# Fitting an antibody to a lysine-rich site on Immunity protein 50

How do you grip three lysines in a row? That is the problem posed by this site on Immunity protein 50, from Sphingobacteriaceae. Each lysine has a charged tip that needs water or a polar partner, and a hydrocarbon stem that suits nonpolar company. Phenylalanines and acidic residues lie nearby, so our binder, an antibody Fv, faces several kinds of chemistry at once.

Every structure and outcome here is computed, not measured.

The target: MENMTIISLDDISADYLRLNIESDNKPSGAIDFISEKINFNIIGPSFFKGMVPIRNIDLEFKDGKLIFIFDSKKKLSFDCSLEGFEKVSTHIKAYGNPSNK

The starting antibody: VH: EVQLVESGGGLVQPGGSLRLSCAASGFTDTSYVDNWVRQAPGKGLEWVGEIRRTSSSETTHYAESVKGRFTISRDDSKNSLYLQMNSLKTEDTAVYYCARFTFRELPDGRYVPNLGPWGQGTTVTVSS VL: DIVMTQTPLSLSVTPGQPASISCKSSQSLVDIFGKDDLNWVLQKPGQSPQRLIYEASNRDSGVPDRFSGSGSGTDFTLKISRVEAEDVGVYYCMQDLDTLTFGQGTKLEIK

Predicted starting complex, target first:
Amino acid sequence: MENMTIISLDDISADYLRLNIESDNKPSGAIDFISEKINFNIIGPSFFKGMVPIRNIDLEFKDGKLIFIFDSKKKLSFDCSLEGFEKVSTHIKAYGNPSNK
Amino acid sequence: EVQLVESGGGLVQPGGSLRLSCAASGFTDTSYVDNWVRQAPGKGLEWVGEIRRTSSSETTHYAESVKGRFTISRDDSKNSLYLQMNSLKTEDTAVYYCARFTFRELPDGRYVPNLGPWGQGTTVTVSS
Amino acid sequence: DIVMTQTPLSLSVTPGQPASISCKSSQSLVDIFGKDDLNWVLQKPGQSPQRLIYEASNRDSGVPDRFSGSGSGTDFTLKISRVEAEDVGVYYCMQDLDTLTFGQGTKLEIK
Repeated sequence: MENMTIISLDDISADYLRLNIESDNKPSGAIDFISEKINFNIIGPSFFKGMVPIRNIDLEFKDGKLIFIFDSKKKLSFDCSLEGFEKVSTHIKAYGNPSNK
Repeated sequence: EVQLVESGGGLVQPGGSLRLSCAASGFTDTSYVDNWVRQAPGKGLEWVGEIRRTSSSETTHYAESVKGRFTISRDDSKNSLYLQMNSLKTEDTAVYYCARFTFRELPDGRYVPNLGPWGQGTTVTVSS
Repeated sequence: DIVMTQTPLSLSVTPGQPASISCKSSQSLVDIFGKDDLNWVLQKPGQSPQRLIYEASNRDSGVPDRFSGSGSGTDFTLKISRVEAEDVGVYYCMQDLDTLTFGQGTKLEIK
């Protein structure tokens, strides 16, 4: 059983936030918020890579998890601190569609 | 045990209006996608529309054949889904089903759609 | 809209014989997780539809193992290894990648 955890967040630039991912205490990829787009590069056989506009994603924070909700009726969760969620939310407010919180 | 029950079908004249209900029970999920699907007599299944629900958002989408005439809504206090049908046409004659996708979490953090039992359907007849 | 095309539209099978149904989509059904968002749904006479297969090849709970799904991208197949009398009804492929759309249905009858 593998939990995915956002272990750190890097403010690369004003429009670029990187979320570093671990699973079983091993580096397992990153999620990059770059202006109005999100790039997923998650390492693992059933995980995914791809770029998705922020307007196509809903976010939730629940029970210590950041949850990405996609138009394709799919969700993806990561263990995440409240501080991490607040940084992600700040980026989305600055560069995303206001209706996609 | 999860259950969906449709009601509100009946006979209506072209140009008329009708409101269908779908009562949900036994569900514990806070996010889901509810769908209306119809089946005209002797025909196949046709998607009508959806309402996507999360704890923070609610969006709807409609088939082109009903866009502008049909509206999907919810009443959380009654755990019910509604289909408001206006400007009805004879081609809207069908059995109407509701169906709910919920989410099942996998160990790797992915969620997959879980489609439970459909409702029994409610019949709408649009005739002069 | 994603168009789903089934063949054949009607199938008459002697009990105990195999059956096969094809479904083609107008565009790839591969989702962000690399899974094919293709379902098979059965509507038995006088009943509401029920899902048999999700993600192209996974059986829902309680579905007999004589039902199997295969394919990827745009081409999918449902197979019944040995048809039983209770398998009669209309089979639909259904995509859930973007909204929902159904194939035309394949009516399975017993000879």

Numbering is sequential along each chain. Antibody residues are marked heavy-chain or light-chain, and each variant is made from the running best and compared with it.

## 1. Heavy-chain positions 50 and 109

We begin by changing heavy-chain glutamate 50 to threonine and glycine 109 to alanine. The glutamate grazes target Lys73, while the glycine hydrogen-bonds to target Ser77, backbone to backbone. When the pair is modeled, the complex is destabilized, so we keep the starting design.

No reliable pose emerges. Losing an acid near a lysine could matter, as could crowding the backbone with a methyl group, but we cannot separate them.

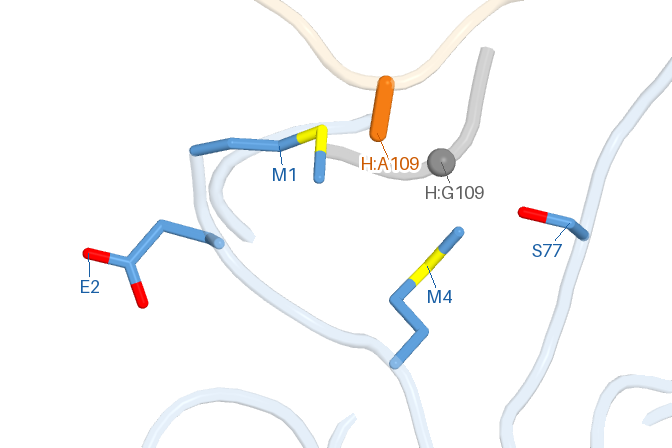
Heavy-chain glycine 109 to alanine, with the old residue gray, the new one orange, and target Met1, Glu2, Met4 and Ser77 blue. Only one of the repeated predictions is pictured each time, with dashes for its possible hydrogen bonds; the text counts only contacts that most of the models share.

## 2. Heavy-chain position 110

Next comes heavy-chain arginine 110 to glutamate, in the CDR-H3 loop, where the arginine brushes target Ser46, Lys75 and Leu76. The predicted direction for binding is downward, and we drop the change.

An acid near lysines sounds attractive, yet this variant cannot be placed with confidence. Simple charge matching seems a poor guide here.

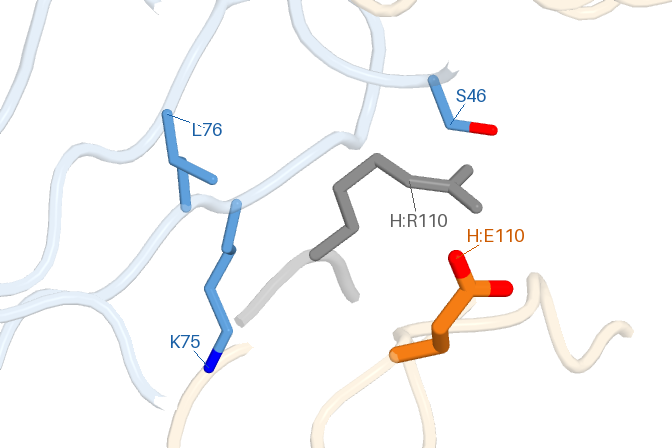
Heavy-chain arginine 110 to glutamate, laid onto the earlier design's pose beside target Ser46, Lys75 and Leu76.

## 3. Heavy-chain position 110 and light-chain position 99

Consider heavy-chain arginine 110 to leucine with light-chain threonine 99 to glutamate. The arginine makes those same glancing contacts, and the threonine's backbone hydrogen-bonds to target Lys73. Together the changes worsen predicted binding, and neither stays.

Without a trustworthy structure, we cannot say how the blame divides.

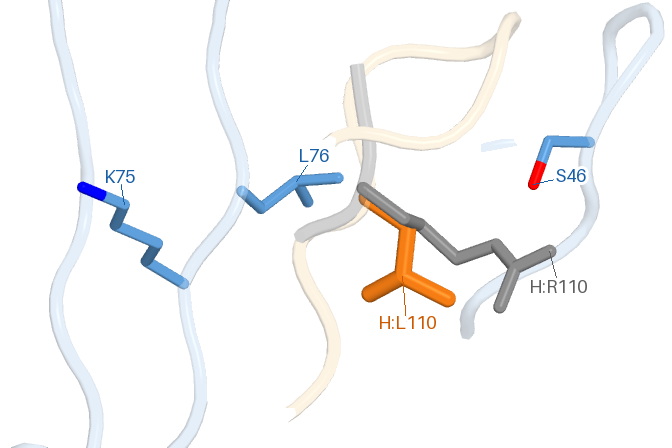
Heavy-chain arginine 110 to leucine, near target Ser46, Lys75 and Leu76.

## 4. Heavy-chain position 56

In CDR-H2, we change heavy-chain serine 56 to histidine. The serine only just reaches target Leu59. The antibody is now predicted to bind more readily, and this becomes the running best.

Histidine also only skims Leu59, so its own contact doesn't explain the gain. Elsewhere, heavy-chain Glu105 and Tyr111 engage target Ser77, and heavy-chain Asp108 meets target Pro45, while some packing against target Lys73 and Lys74 disappears. The benefit may come from CDR-H3 settling differently.

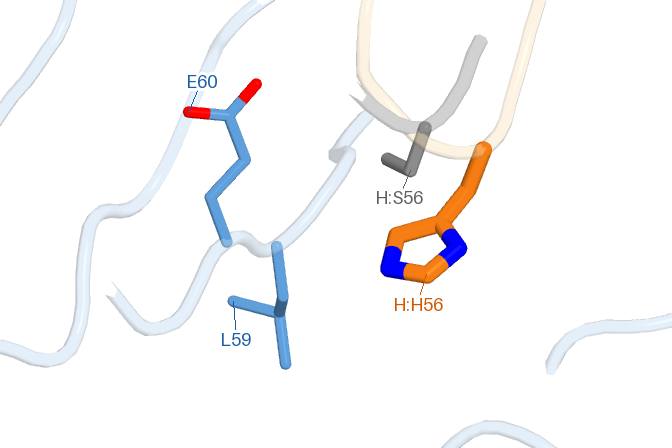
Heavy-chain serine 56 to histidine, near target Leu59 and Glu60.

## 5. Heavy-chain positions 30 and 103

Now take heavy-chain threonine 30 to glutamate and phenylalanine 103 to leucine. The threonine has no lasting contact, while the ring lies against target Lys73 and Lys75. In this variant, predicted recognition is far poorer, and we discard both changes.

There is no dependable pose. Leucine may cover the lysine stems less well than a flat ring, though the glutamate could also be responsible.

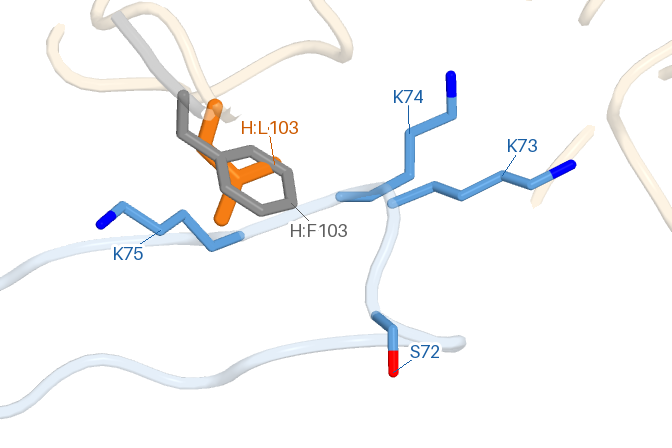
Heavy-chain phenylalanine 103 to leucine, beside target Ser72, Lys73, Lys74 and Lys75.

## 6. Light-chain position 55

Here we shorten light-chain glutamate 55 to aspartate. The glutamate forms a salt bridge with target Lys74 in the starting design, but has no persistent contact in the running best. The modeled complex is strongly destabilized, so glutamate stays.

No convincing pose remains. The charge is unchanged, so reach may matter, but the contacts don't explain so large a loss.

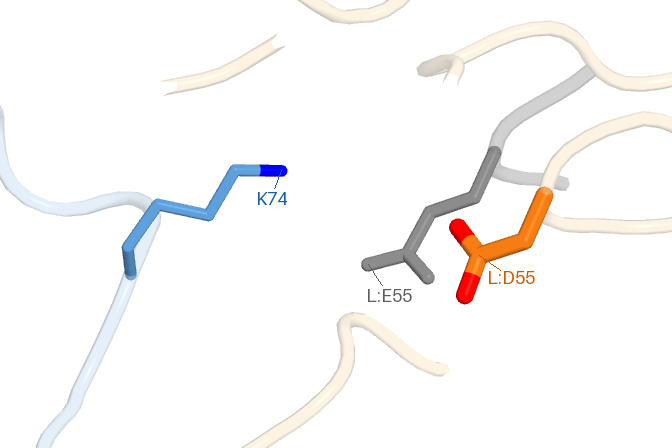
Light-chain glutamate 55 to aspartate, with target Lys74.

## 7. Heavy-chain positions 56 and 116

This variant returns heavy-chain histidine 56 to serine and changes heavy-chain glycine 116 to aspartate. The histidine grazes target Leu59, and the glycine has no regular partner on the target. Predicted binding moves sharply downward, and the running best stands.

The pose is uncertain. The reversal presumably gives up the earlier gain, and aspartate may also strain the base of CDR-H3.

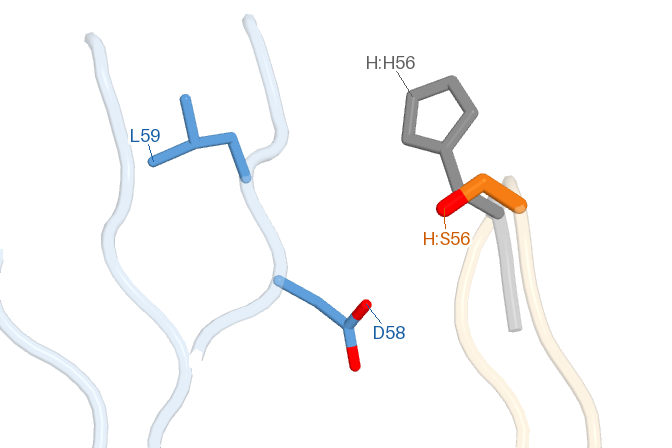
Heavy-chain histidine 56 to serine, superimposed on the earlier design's pose near target Asp58 and Leu59.

## 8. Light-chain position 33

Consider light-chain phenylalanine 33 to methionine. This CDR-L1 ring nestles among target Phe48, Phe70, Lys74 and Leu76. The change greatly worsens predicted binding, so we keep the ring.

We get no reliable structure, but being nonpolar is apparently not enough. Flexible methionine probably cannot replace a broad, rigid face among aromatic neighbors.

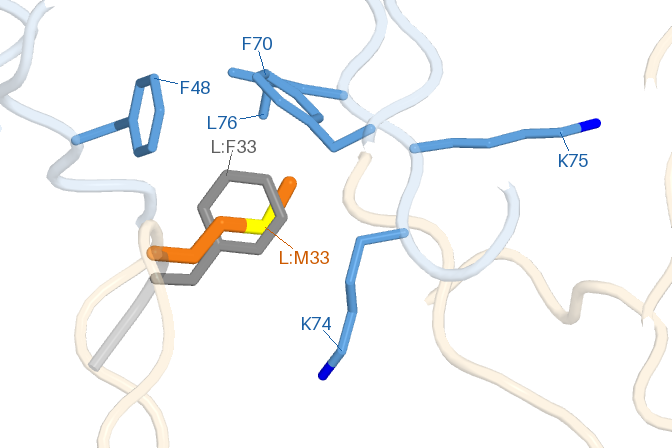
Light-chain phenylalanine 33 to methionine, among target Phe48, Phe70, Lys74 and Leu76.

## 9. Heavy-chain position 110

Now heavy-chain arginine 110 to leucine appears alone. The arginine still lightly touches target Ser46, Lys75 and Leu76. The antibody is predicted to bind much less readily, and arginine stays.

Again the pose is unresolved. Since both glutamate and leucine do harm, arginine's long, positive side chain may support the loop's shape. Its faint target contacts offer little explanation.

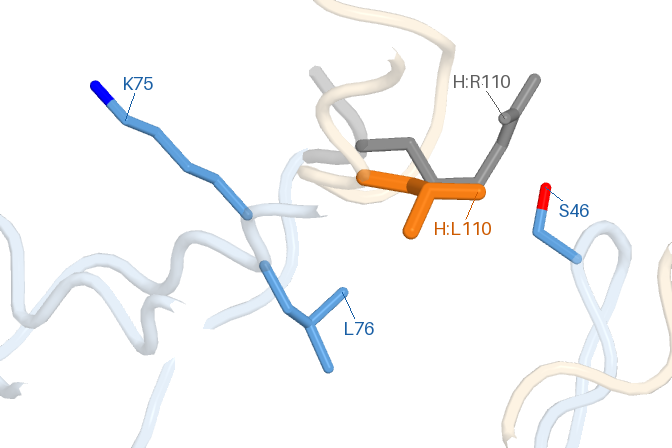
Heavy-chain arginine 110 to leucine, beside target Ser46, Lys75 and Leu76.

## 10. Heavy-chain positions 101 and 108

We pair heavy-chain phenylalanine 101 to glutamine with heavy-chain aspartate 108 to asparagine. The ring currently has no steady contact. The aspartate rests against target Met1, Pro45 and Ser46, hydrogen-bonding to that serine. In this variant, computed recognition is better, and both changes carry forward.

Glutamine hydrogen-bonds to target Lys73, asparagine retains the Pro45 packing and Ser46 hydrogen bonds, and heavy-chain Tyr111 gains contact with target Leu76. Giving Lys73 a polar partner plausibly helps, although neither change is tested alone.

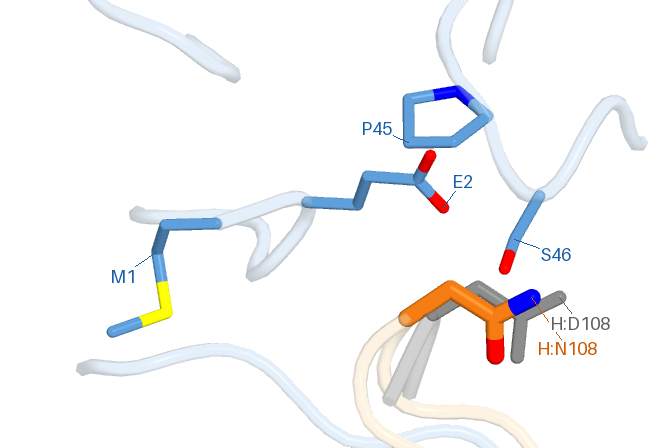
Heavy-chain aspartate 108 to asparagine, near target Met1, Glu2, Pro45 and Ser46.

## 11. Heavy-chain positions 32 and 104

Next are heavy-chain tyrosine 32 to asparagine and arginine 104 to glutamate. Neither old residue consistently touches the target. When they are modeled, the complex is stabilized, giving a new running best.

The asparagine merely brushes target Ser72, and the glutamate finds no steady partner. Nearby, heavy-chain Ser31 takes over from heavy-chain Thr54 in hydrogen-bonding to target Asp58, and heavy-chain Val33 replaces heavy-chain Arg52 against target Ser72. That arginine trades its hydrogen bond to target Asp71 for packing. The benefit looks indirect, and we cannot assign it to either change.

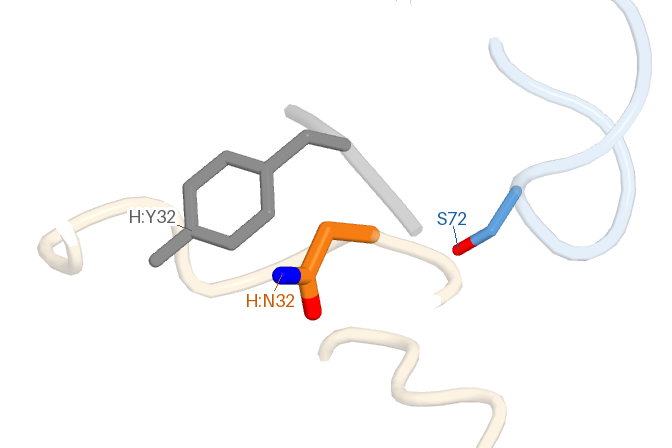
Heavy-chain tyrosine 32 to asparagine, with target Ser72.

## 12. Heavy-chain position 55

Take heavy-chain serine 55 to lysine. The serine hydrogen-bonds to target Asp58 through both backbone and hydroxyl. The predicted direction for binding is downward, so serine remains.

Lysine keeps the backbone bond, lies along Asp58 and hydrogen-bonds to the backbone of target Leu59, but forms no salt bridge. The hydroxyl's bond is gone, as is the one from heavy-chain Ser31 to Asp58. Those losses may outweigh new backbone bonds in CDR-H3.

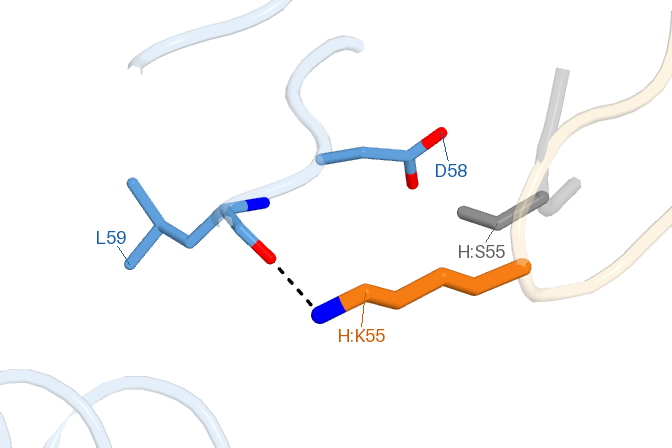
Heavy-chain serine 55 to lysine, beside target Asp58 and Leu59.

## 13. Heavy-chain position 103

Consider heavy-chain phenylalanine 103 to tryptophan, where the ring now spans target Lys73, Lys74 and Lys75. The change worsens predicted binding, and we set it aside.

Tryptophan keeps those contacts and adds target Ser72, and heavy-chain Glu50 gains a salt bridge to Lys73. However, heavy-chain Ser31 loses target Asp58, and heavy-chain Tyr111 loses target Leu76. Extra bulk may displace neighboring contacts. Alongside the leucine variant, this hints that phenylalanine's size suits the space.

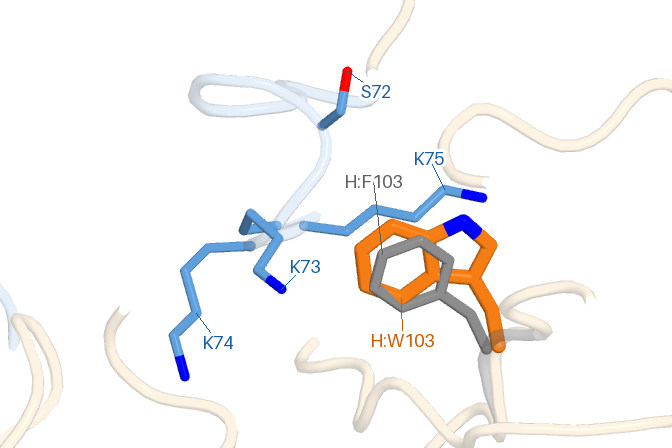
Heavy-chain phenylalanine 103 to tryptophan, against target Ser72, Lys73, Lys74 and Lys75.

## 14. Heavy-chain position 108

Now we change heavy-chain asparagine 108 to methionine. The asparagine sits against target Met1 and Pro45, with its backbone hydrogen-bonded to target Ser46. The antibody is predicted to bind more readily, and methionine joins the running best.

The Pro45 and Ser46 contacts survive. Methionine also lies against target Glu2 and Asn3 and makes a backbone-to-backbone hydrogen bond with Glu2, while heavy-chain Glu105 meets target Met1. The longer, flexible side chain probably helps the loop settle against the target's N-terminus.

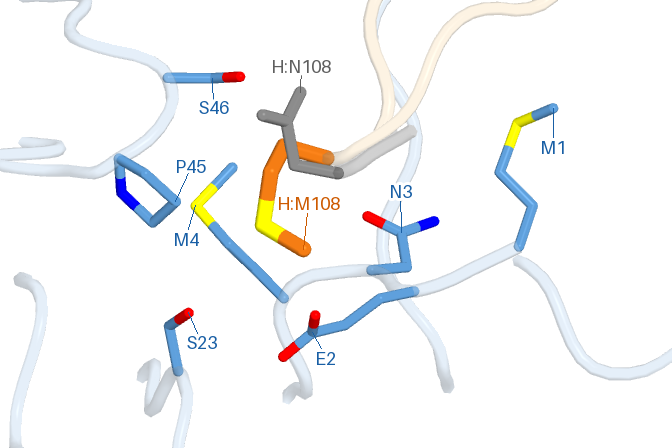
Heavy-chain asparagine 108 to methionine, among target residues including Met1, Glu2, Asn3, Pro45 and Ser46.

## 15. Light-chain position 32

We turn to light-chain isoleucine 32 to glycine. The isoleucine presses against target Phe48 and Phe70. In this variant, predicted recognition is poorer, so we keep isoleucine.

Glycine retains only a glancing contact with Phe48. Removing the side chain likely uncovers part of the aromatic patch and may loosen the loop.

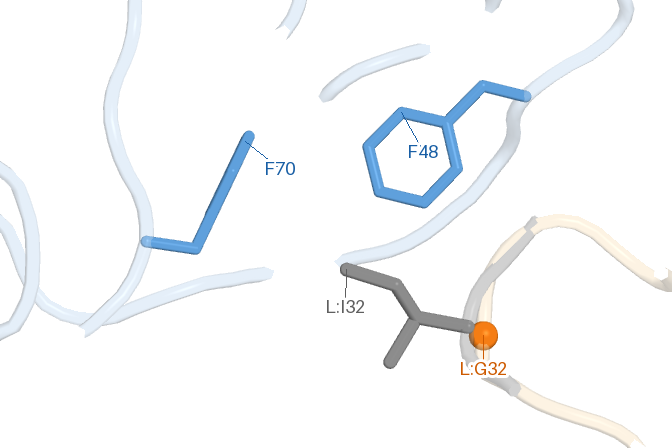
Light-chain isoleucine 32 to glycine, beside target Phe48 and Phe70.

## What this target asks of a binder

The best design overall is variant 14, whose predicted interface is confident and ranks far above the start. It carries heavy-chain Asn32, His56, Gln101, Glu104 and Met108, with the light chain unchanged.

Its sequence: VH: EVQLVESGGGLVQPGGSLRLSCAASGFTDTSNVDNWVRQAPGKGLEWVGEIRRTSHSETTHYAESVKGRFTISRDDSKNSLYLQMNSLKTEDTAVYYCARQTFEELPMGRYVPNLGPWGQGTTVTVSS VL: DIVMTQTPLSLSVTPGQPASISCKSSQSLVDIFGKDDLNWVLQKPGQSPQRLIYEASNRDSGVPDRFSGSGSGTDFTLKISRVEAEDVGVYYCMQDLDTLTFGQGTKLEIK

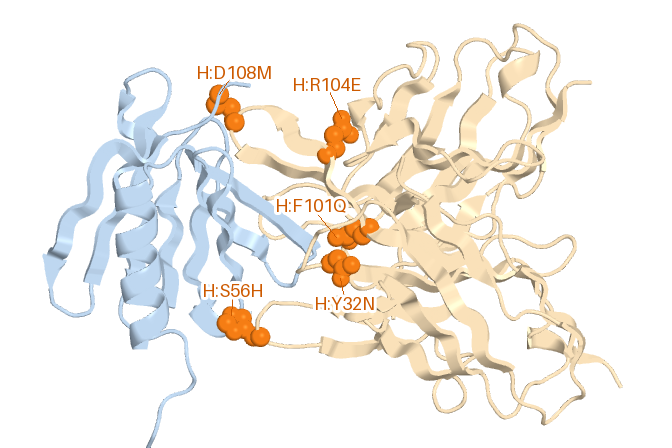
The whole final complex, with the target pale blue, the antibody pale orange, and side chains that differ from the start as orange spheres.

So how do we grip those lysines? The predictions favor aromatic packing with polar partners close by. Heavy-chain Phe103 lies across target Lys73 to Lys75, and heavy-chain Tyr111 continues along target Lys75 to Ser77. Light-chain Asp31 and Asp37 form salt bridges with target Lys74, while light-chain Ile32 and Phe33 bring nonpolar bulk and a ring to target Phe48 and Phe70.

Around that core, the models favor a small hydroxyl at heavy-chain position 55 for target Asp58, and methionine at heavy-chain position 108 for the N-terminus and Pro45. In the final model, heavy-chain His56 rests on target Arg55 and hydrogen-bonds to the backbone of target Ile57, while heavy-chain Gln101 bonds to the backbone of target Ser72.

The predictions argue against stripping the light-chain cover from the aromatic patch, enlarging heavy-chain Phe103, or adding a charge merely because its opposite lies nearby. They also favor keeping heavy-chain Arg110 and light-chain Glu55: a residue with little visible contact is not necessarily free to change.